Shaping a nanobody against a protein adenylyltransferase

A phenylalanine on one of the target's helices is the landmark of this site on a protein adenylyltransferase. It belongs to a hydrophobic patch that continues onto a strand, with several acidic side chains nearby.

Target sequence: MSTKESIIDKLRGELPYLKQKFKIKKIGLFGSYIRGEQRDESDVDIFMEFEKPIGLEFMDLIDYLENLLEKKVDILTPEGINSIRIEQIARNIERSIVYV

Starting nanobody (VHH): EVQLVESGGGVVQPGRSLRLSCAASGFAISNYHMHWVRQAPGKGLEWIGNISRRGYLLYNPSLKSLVTISRDDSTNTLYLQMNSLRAEDTAIYYCARVGYSGGDDDDDDGNYWGKGTLVTVSS

Folding the sequences together gives this model.
Amino acid sequence: MSTKESIIDKLRGELPYLKQKFKIKKIGLFGSYIRGEQRDESDVDIFMEFEKPIGLEFMDLIDYLENLLEKKVDILTPEGINSIRIEQIARNIERSIVYV
Amino acid sequence: EVQLVESGGGVVQPGRSLRLSCAASGFAISNYHMHWVRQAPGKGLEWIGNISRRGYLLYNPSLKSLVTISRDDSTNTLYLQMNSLRAEDTAIYYCARVGYSGGDDDDDDGNYWGKGTLVTVSS
């Protein structure tokens, strides 16, 4: 069972590469891993903000992160938060982010 | 067998709207990141946007005012709504599945693409 700490350690170890390759400004965790409610099948919920508009490299980023973490990941951005229909859910996510 | 089939393309006049479909089989689309990508004649691939497993949307900023991605989990179908079409939106439109890699990202493995559907915006 992966823990919040093990996920953060893996991301932190790769942080210079991730920032350089994918122009990531901020990266954090939220969801079940932060609450300690994760299961073996749980997605790792990752929040990301980018320095510049992302394109096709987003597909590569997903592959990279899933290989790195050996888990399914779900990536949320500020733009994605704005698309969440229930305002309370969006704000709860924003407050829960643990940055790497 | 994983399969993605795009449909809904055709010839449309500028200013009109068009809805493209991507019917998926062999997997549930809610379990993967689903993308729309297009390729205009003589151009490279242009990423349109993504819907994540949980339904989070991310769009190419240059296109986000023109497009909407959605999916219907009960019919296993991904959609692209395009509004106010322009001649520069003429392209082959592809849907793609991302969300698995076997530990290395072989150039032709891990991602699945449809055959594409042609949209021609012409007077």

Both chains are numbered sequentially, without an antibody numbering scheme. All structures and effects here come from comparing computer predictions, and none is measured.

In the starting model, binder His35, Trp47, Val98 and Trp113 together cover target Phe58, Met59 and Ile62. The binder's CDR2 loop meets the target strand around Asp74, with binder Arg53 and Arg54 reaching to acidic residues. Each trial is built on the running best and compared with it.

Q: What does Arg54→Lys + Gly99→Arg, in the binder's CDR2 and CDR3, do?

A: The pair is predicted to be neutral and is not kept. Lys54 preserves the salt bridge to target Asp45 but loses the one to Asp74, while Arg99 forms a new one with target Asp63. A loss and a gain may cancel, though this trial cannot separate them.

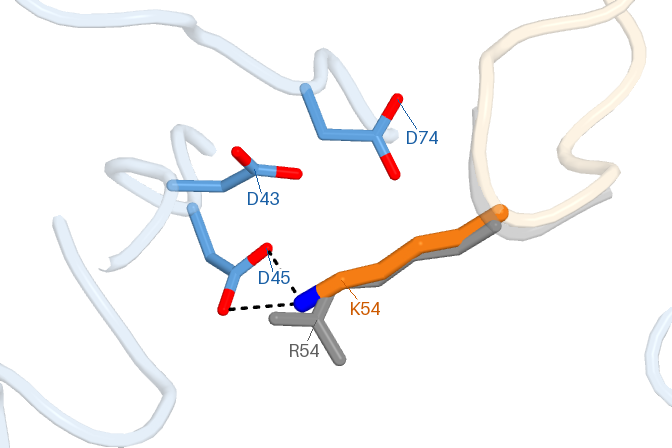
Arg54→Lys near target Asp43, Asp45 and Asp74, with the old side chain gray, the new one orange and target residues blue. Dashes in these pictures mark polar contacts in a single prediction; the description keeps to bonds found in a majority of the models.

Q: How does Ser52→Phe + Gly103→Ala fare?

A: It ranks about the same, so the starting design stays. In CDR2, Phe52 trades serine's hydrogen bond to target Asp74 for contact with Phe58, Ile62, Asp74 and Ile75. Binder Arg53 loses its salt bridge to target Glu66, which may offset the added packing. Position 103 in CDR3 makes no lasting contact either way.

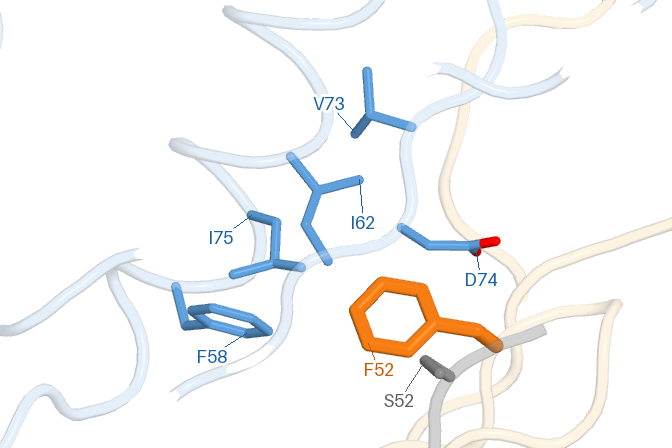
Ser52→Phe among target Phe58, Ile62, Asp74 and Ile75.

Q: What follows from Tyr100→Arg + Ser101→Asp in CDR3?

A: Predicted affinity rises, and both mutations enter the running best. Tyr100 only grazes target Glu66, whereas Arg100 lies against Glu66 and Glu70 and forms hydrogen bonds with Glu66 that involve both backbones. Asp101 just brushes target Lys72. A long, positive side chain plausibly suits this acidic end of the helix, but this trial alone cannot assign the credit.

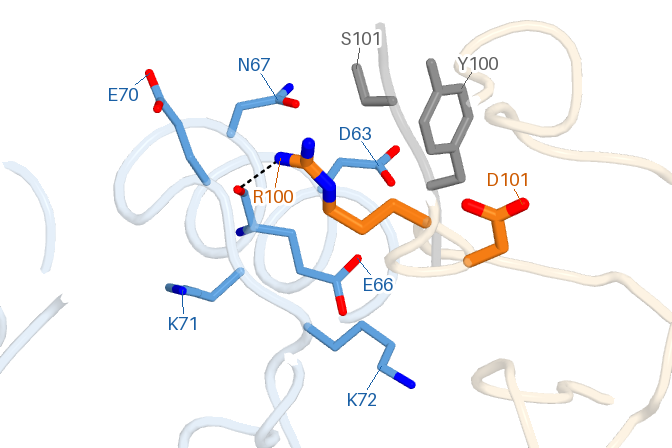
Tyr100→Arg + Ser101→Asp beside target Glu66, Glu70 and Lys72.

Q: What is the effect of Tyr56→Leu in CDR2?

A: It is predicted to destabilize the complex, and Tyr56 stays. The tyrosine rests on target Phe30, Asp74 and Leu76, while leucine hardly reaches even Asp74. Binder Arg53 and Arg54 also lose their backbone hydrogen bonds to Asp74, suggesting that the broad ring helps seat the loop on the strand.

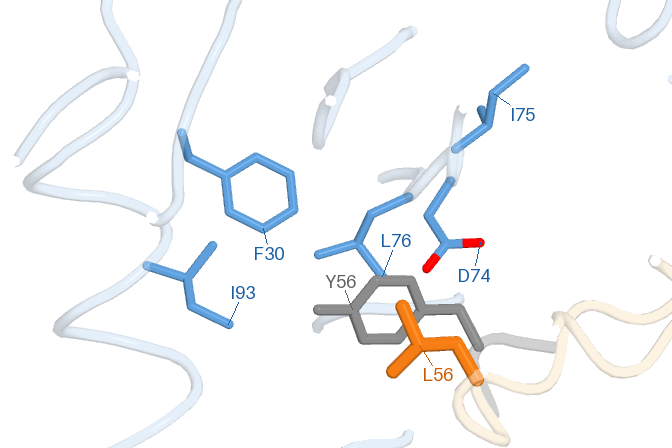
Tyr56→Leu with target Phe30, Asp74 and Leu76.

Q: And Leu58→Tyr, further along CDR2?

A: This is predicted to stabilize the complex and is carried forward. Binder Tyr58 retains leucine's contacts with target Phe58 and Thr77 and extends to Phe50, while neighboring binder Tyr59 now meets target Glu79. The larger ring probably fills this aromatic corner more completely.

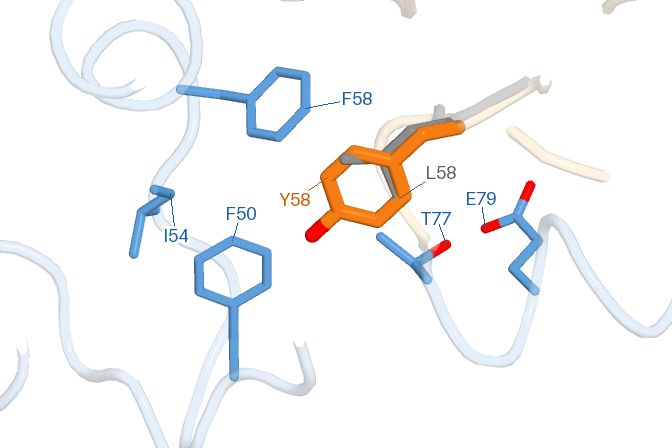
Leu58→Tyr with target Phe50, Phe58, Thr77 and Glu79.

Q: What happens with Asn111→Arg in CDR3?

A: The design ranks better and becomes the running best. Asparagine only skims target Met59 and Asp63. Arginine lies along Met59, hydrogen-bonds to its backbone and forms salt bridges with Asp60 and Asp63. Its reach and charge both appear to match this acidic stretch of helix.

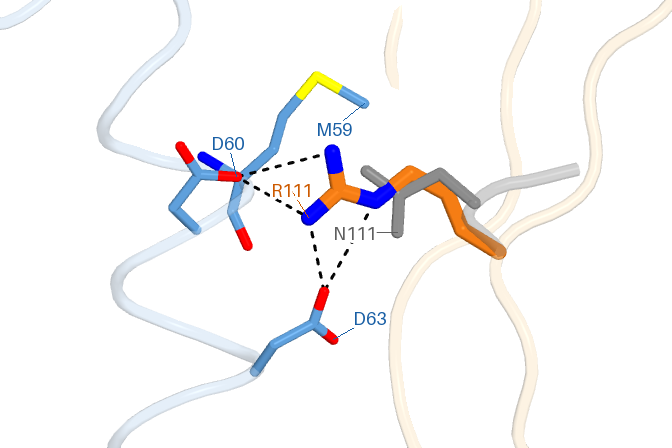
Asn111→Arg beside target Met59, Asp60 and Asp63.

Q: How does the design respond to His33→Phe + Asp101→Ser?

A: The pair is predicted to be beneficial and is kept, returning position 101 to its starting residue. In CDR1, His33 touches target Ile62 and hydrogen-bonds to the backbone of Val73. Phe33 gives up that bond but spreads over Ile62, Val73, Asp74 and Ile75. Position 101 stays at the fringe of target Lys72. Broader nonpolar contact is a reasonable explanation, although neither mutation is tested alone.

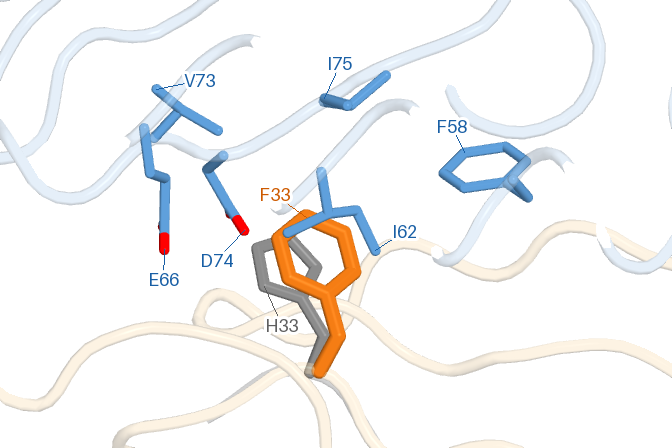
His33→Phe among target Ile62, Val73, Asp74 and Ile75.

Q: What does Arg54→Ser do in CDR2?

A: Predicted affinity is about unchanged, and Arg54 remains. Serine loses the salt bridge to target Asp45 but keeps the backbone hydrogen bond to Asp74 and adds hydrogen bonding from its side chain. Together with the earlier lysine variant, this suggests that the backbone contact may matter more here than the charge.

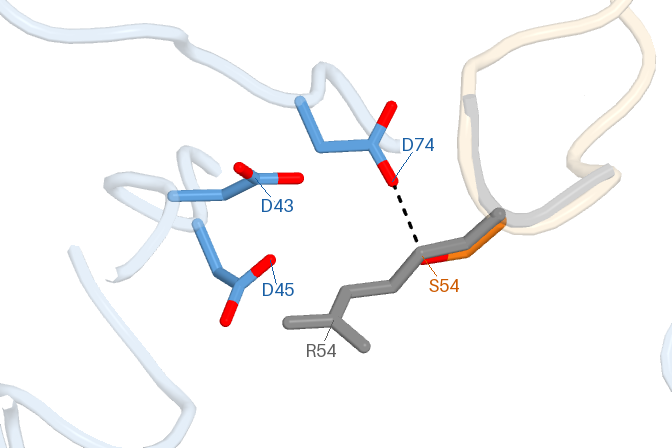
Arg54→Ser near target Asp43, Asp45 and Asp74.

Q: What comes of Gly99→Asn in CDR3?

A: It ranks worse and is dropped. Glycine sits lightly against target Ile62, Asp63 and Glu66, and asparagine gains no firm contact there. Meanwhile binder Arg100 loses its hydrogen bonds with Glu66, and binder Phe33 exchanges contact with target Val73 for Phe58. The added side chain seems to disturb its neighbors without compensation.

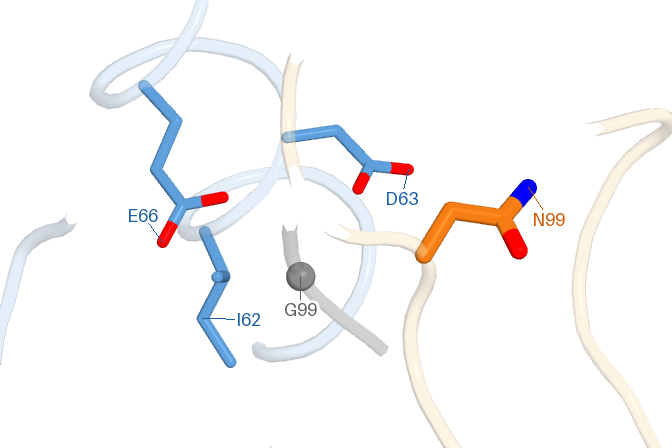
Gly99→Asn beside target Ile62, Asp63 and Glu66.

Q: What about Gly99→Lys?

A: Predicted affinity falls, so glycine stays. Despite the nearby acids, lysine finds no steady partner. Binder Val98 loses contact with target Ile62, and Arg100 loses the hydrogen bond from its backbone to Glu66. Positive charge alone seems insufficient: Arg99 does reach Asp63 in the earlier neutral pair, though in a loop that still carries Tyr100.

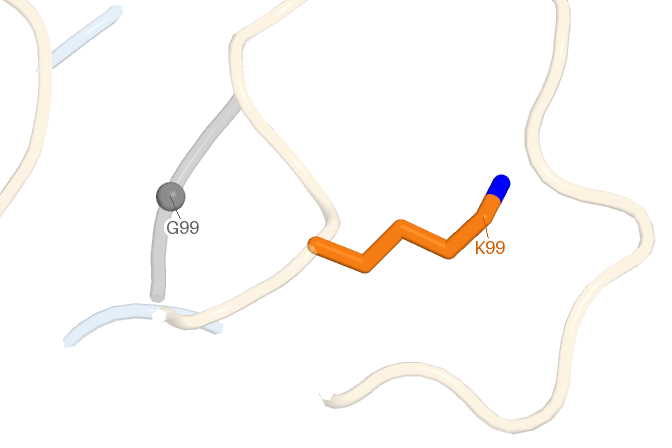
Gly99→Lys, with the old binder laid onto the new pose and no target residue close enough to draw.

Q: How does Leu57→Thr in CDR2 compare?

A: It is predicted to be neutral and is not adopted. Leucine makes only glancing contact with target Thr77, Glu79 and Gly80, and threonine does likewise with Glu79, Gly80 and Ser83. This position appears too peripheral for the swap to matter.

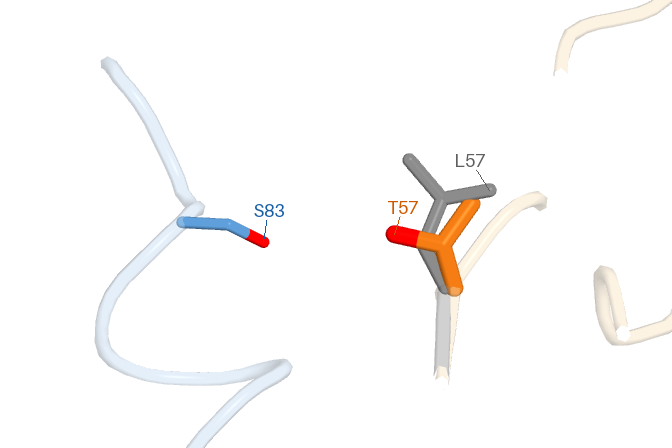
Leu57→Thr near target Ser83.

Q: What is the result of Arg111→Glu?

A: It is predicted to be deleterious, and Arg111 is retained. Glutamate still touches target Met59, but the salt bridges give way to a negative charge close to Asp60 and Asp63. Lost attraction and added repulsion are the likely causes.

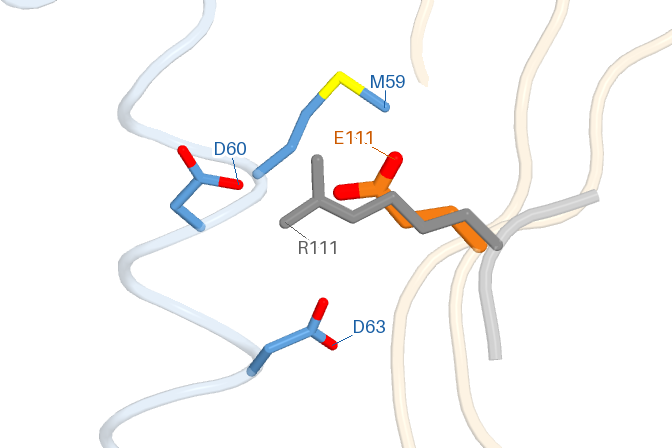
Arg111→Glu beside target Met59, Asp60 and Asp63.

Q: Where does Asn50→Lys, at the start of CDR2, lead?

A: The design ranks worse, and Asn50 stays. Asparagine is only loosely in touch with target Phe58 and Ile62, whereas lysine presses against Phe58 and hydrogen-bonds to the backbone of Ile75. Elsewhere, binder Lys64 loses contact with target Glu79. These contacts do not clearly explain the result, though burying a charge beside hydrophobic residues may be costly.

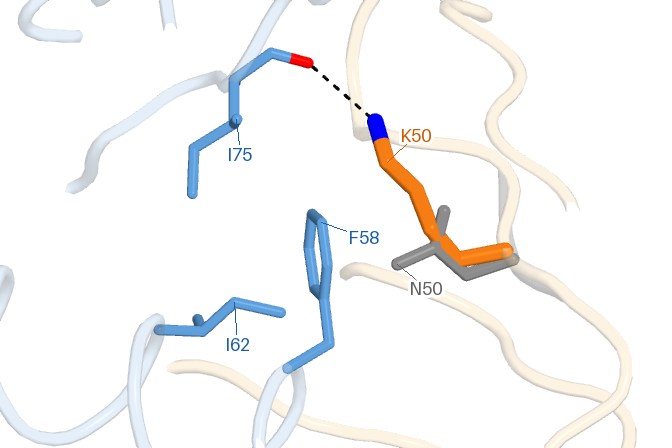
Asn50→Lys among target Phe58, Ile62 and Ile75.

Q: What does Tyr58→Leu + Arg111→Asn do?

A: Restoring these starting residues is predicted to destabilize the complex, so the running best stands. Leu58 no longer reaches target Phe50, and Asn111 gives up Met59 and the salt bridges to Asp60 and Asp63. This agrees with the separate trials that introduce Tyr58 and Arg111.

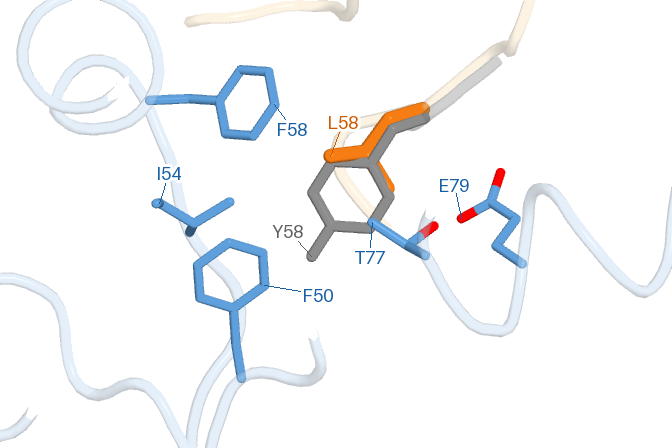
Tyr58→Leu with target Phe50, Phe58, Thr77 and Glu79.

Q: How does His35→Tyr + Asp109→His, in CDR1 and CDR3, turn out?

A: Predicted affinity falls sharply, and both mutations are discarded. Tyr35 adds target Ile62 to the existing Met59 contact, while His109 loses aspartate's faint touch on Asp63. Binder Trp47 parts from target Phe58, and binder Phe33 from Val73. Tyrosine may crowd the center of the interface, but an effect of His109 on its loop cannot be excluded.

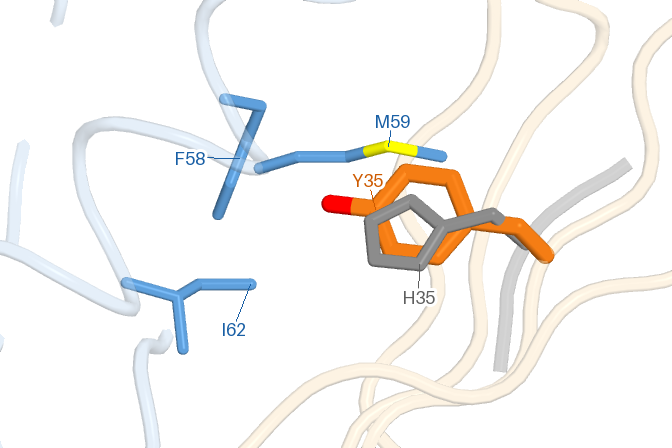
His35→Tyr among target Phe58, Met59 and Ile62.

Q: What happens with Gly99→Leu?

A: It ranks far worse and is set aside. Leucine merely brushes target Asp63, while binder Val98 loses Ile62, Phe33 loses Val73, and Arg100 loses its backbone hydrogen bond to Glu66. Across the variants at position 99, a side chain without a firm partner seems to unsettle the surrounding contacts. A bulky nonpolar one may be especially ill suited beside acids.

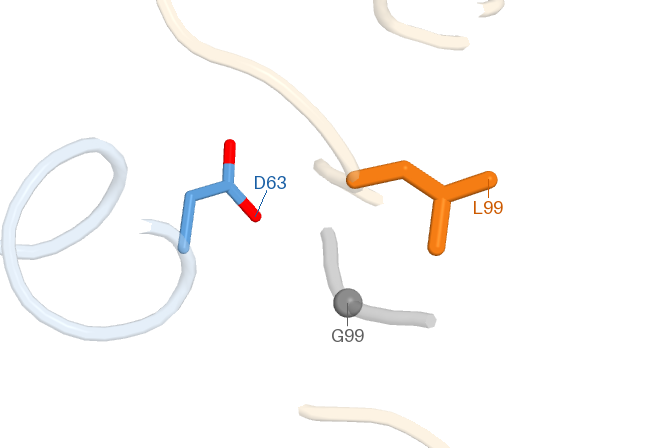
Gly99→Leu near target Asp63, with the old binder laid onto the new pose.

Q: What is the effect of Arg100→Tyr?

A: It is predicted to be strongly deleterious, so Arg100 stays. Tyrosine still touches target Glu66 and Glu70 and keeps the hydrogen bond from its own backbone. It lacks arginine's hydrogen bonds to the backbones of Glu66 and Glu70, along with the contacts to Lys71 and Lys72. This single reversal isolates Arg100 as important, probably because its guanidinium group can donate hydrogen bonds to the target's main chain.

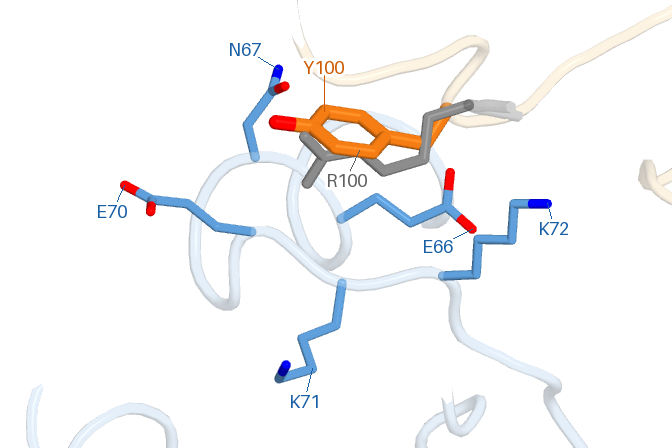
Arg100→Tyr beside target Glu66, Glu70, Lys71 and Lys72.

Q: And Arg111→Gly?

A: Predicted affinity falls, and the mutation is not kept. Glycine has no lasting contact where arginine engages target Met59, Asp60 and Asp63. Since glycine brings no repelling charge, the result suggests that arginine's own interactions are valuable.

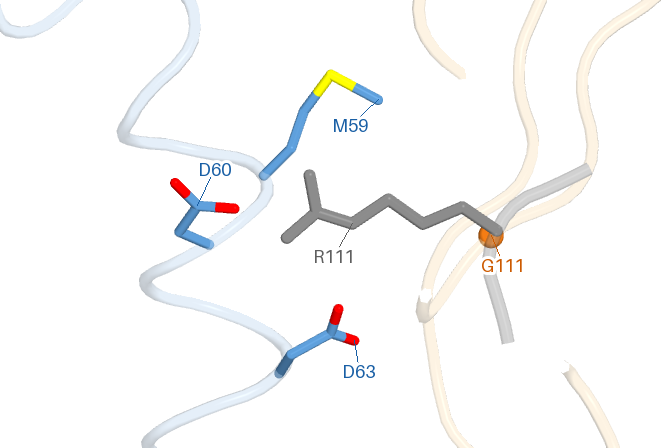
Arg111→Gly beside target Met59, Asp60 and Asp63.

The overall best design carries His33→Phe + Leu58→Tyr + Tyr100→Arg + Asn111→Arg. It ranks far better than the start, and its interface is predicted with confidence.

Final sequence: EVQLVESGGGVVQPGRSLRLSCAASGFAISNYFMHWVRQAPGKGLEWIGNISRRGYLYYNPSLKSLVTISRDDSTNTLYLQMNSLRAEDTAIYYCARVGRSGGDDDDDDGRYWGKGTLVTVSS

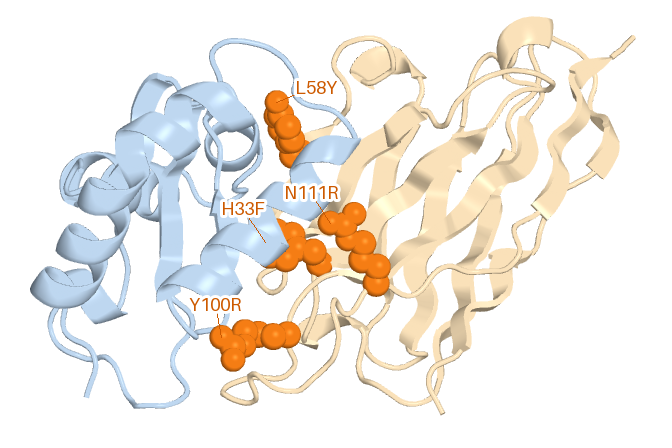
The whole final complex, with the target pale blue, the binder pale orange and side chains that differ from the start as orange spheres.

Against this target, the predictions favor aromatic rings over the hydrophobic patch and strand. Binder Tyr56 covers target Phe30 and Leu76, and binder Tyr58 reaches target Phe50 and Phe58. Binder Phe33, favored as part of a pair, spans target Ile62 and the strand. Binder His35, Trp47, Val98 and Trp113 complete the modelled core, although none is tested alone.

Along the acidic helix, the predictions favor long, positive hydrogen-bond donors: Arg100 for target Glu66 and Glu70, and Arg111 for target Asp60 and Asp63. Binder positions 54 and 57 appear more tolerant.

The predictions also favor keeping glycine at binder position 99. They argue against leucine at 56 or 58, lysine at 50, giving up either Arg100 or Arg111, and combining Tyr35 with His109. A new contact seems to be worth little here when it costs neighboring residues their hold on the target.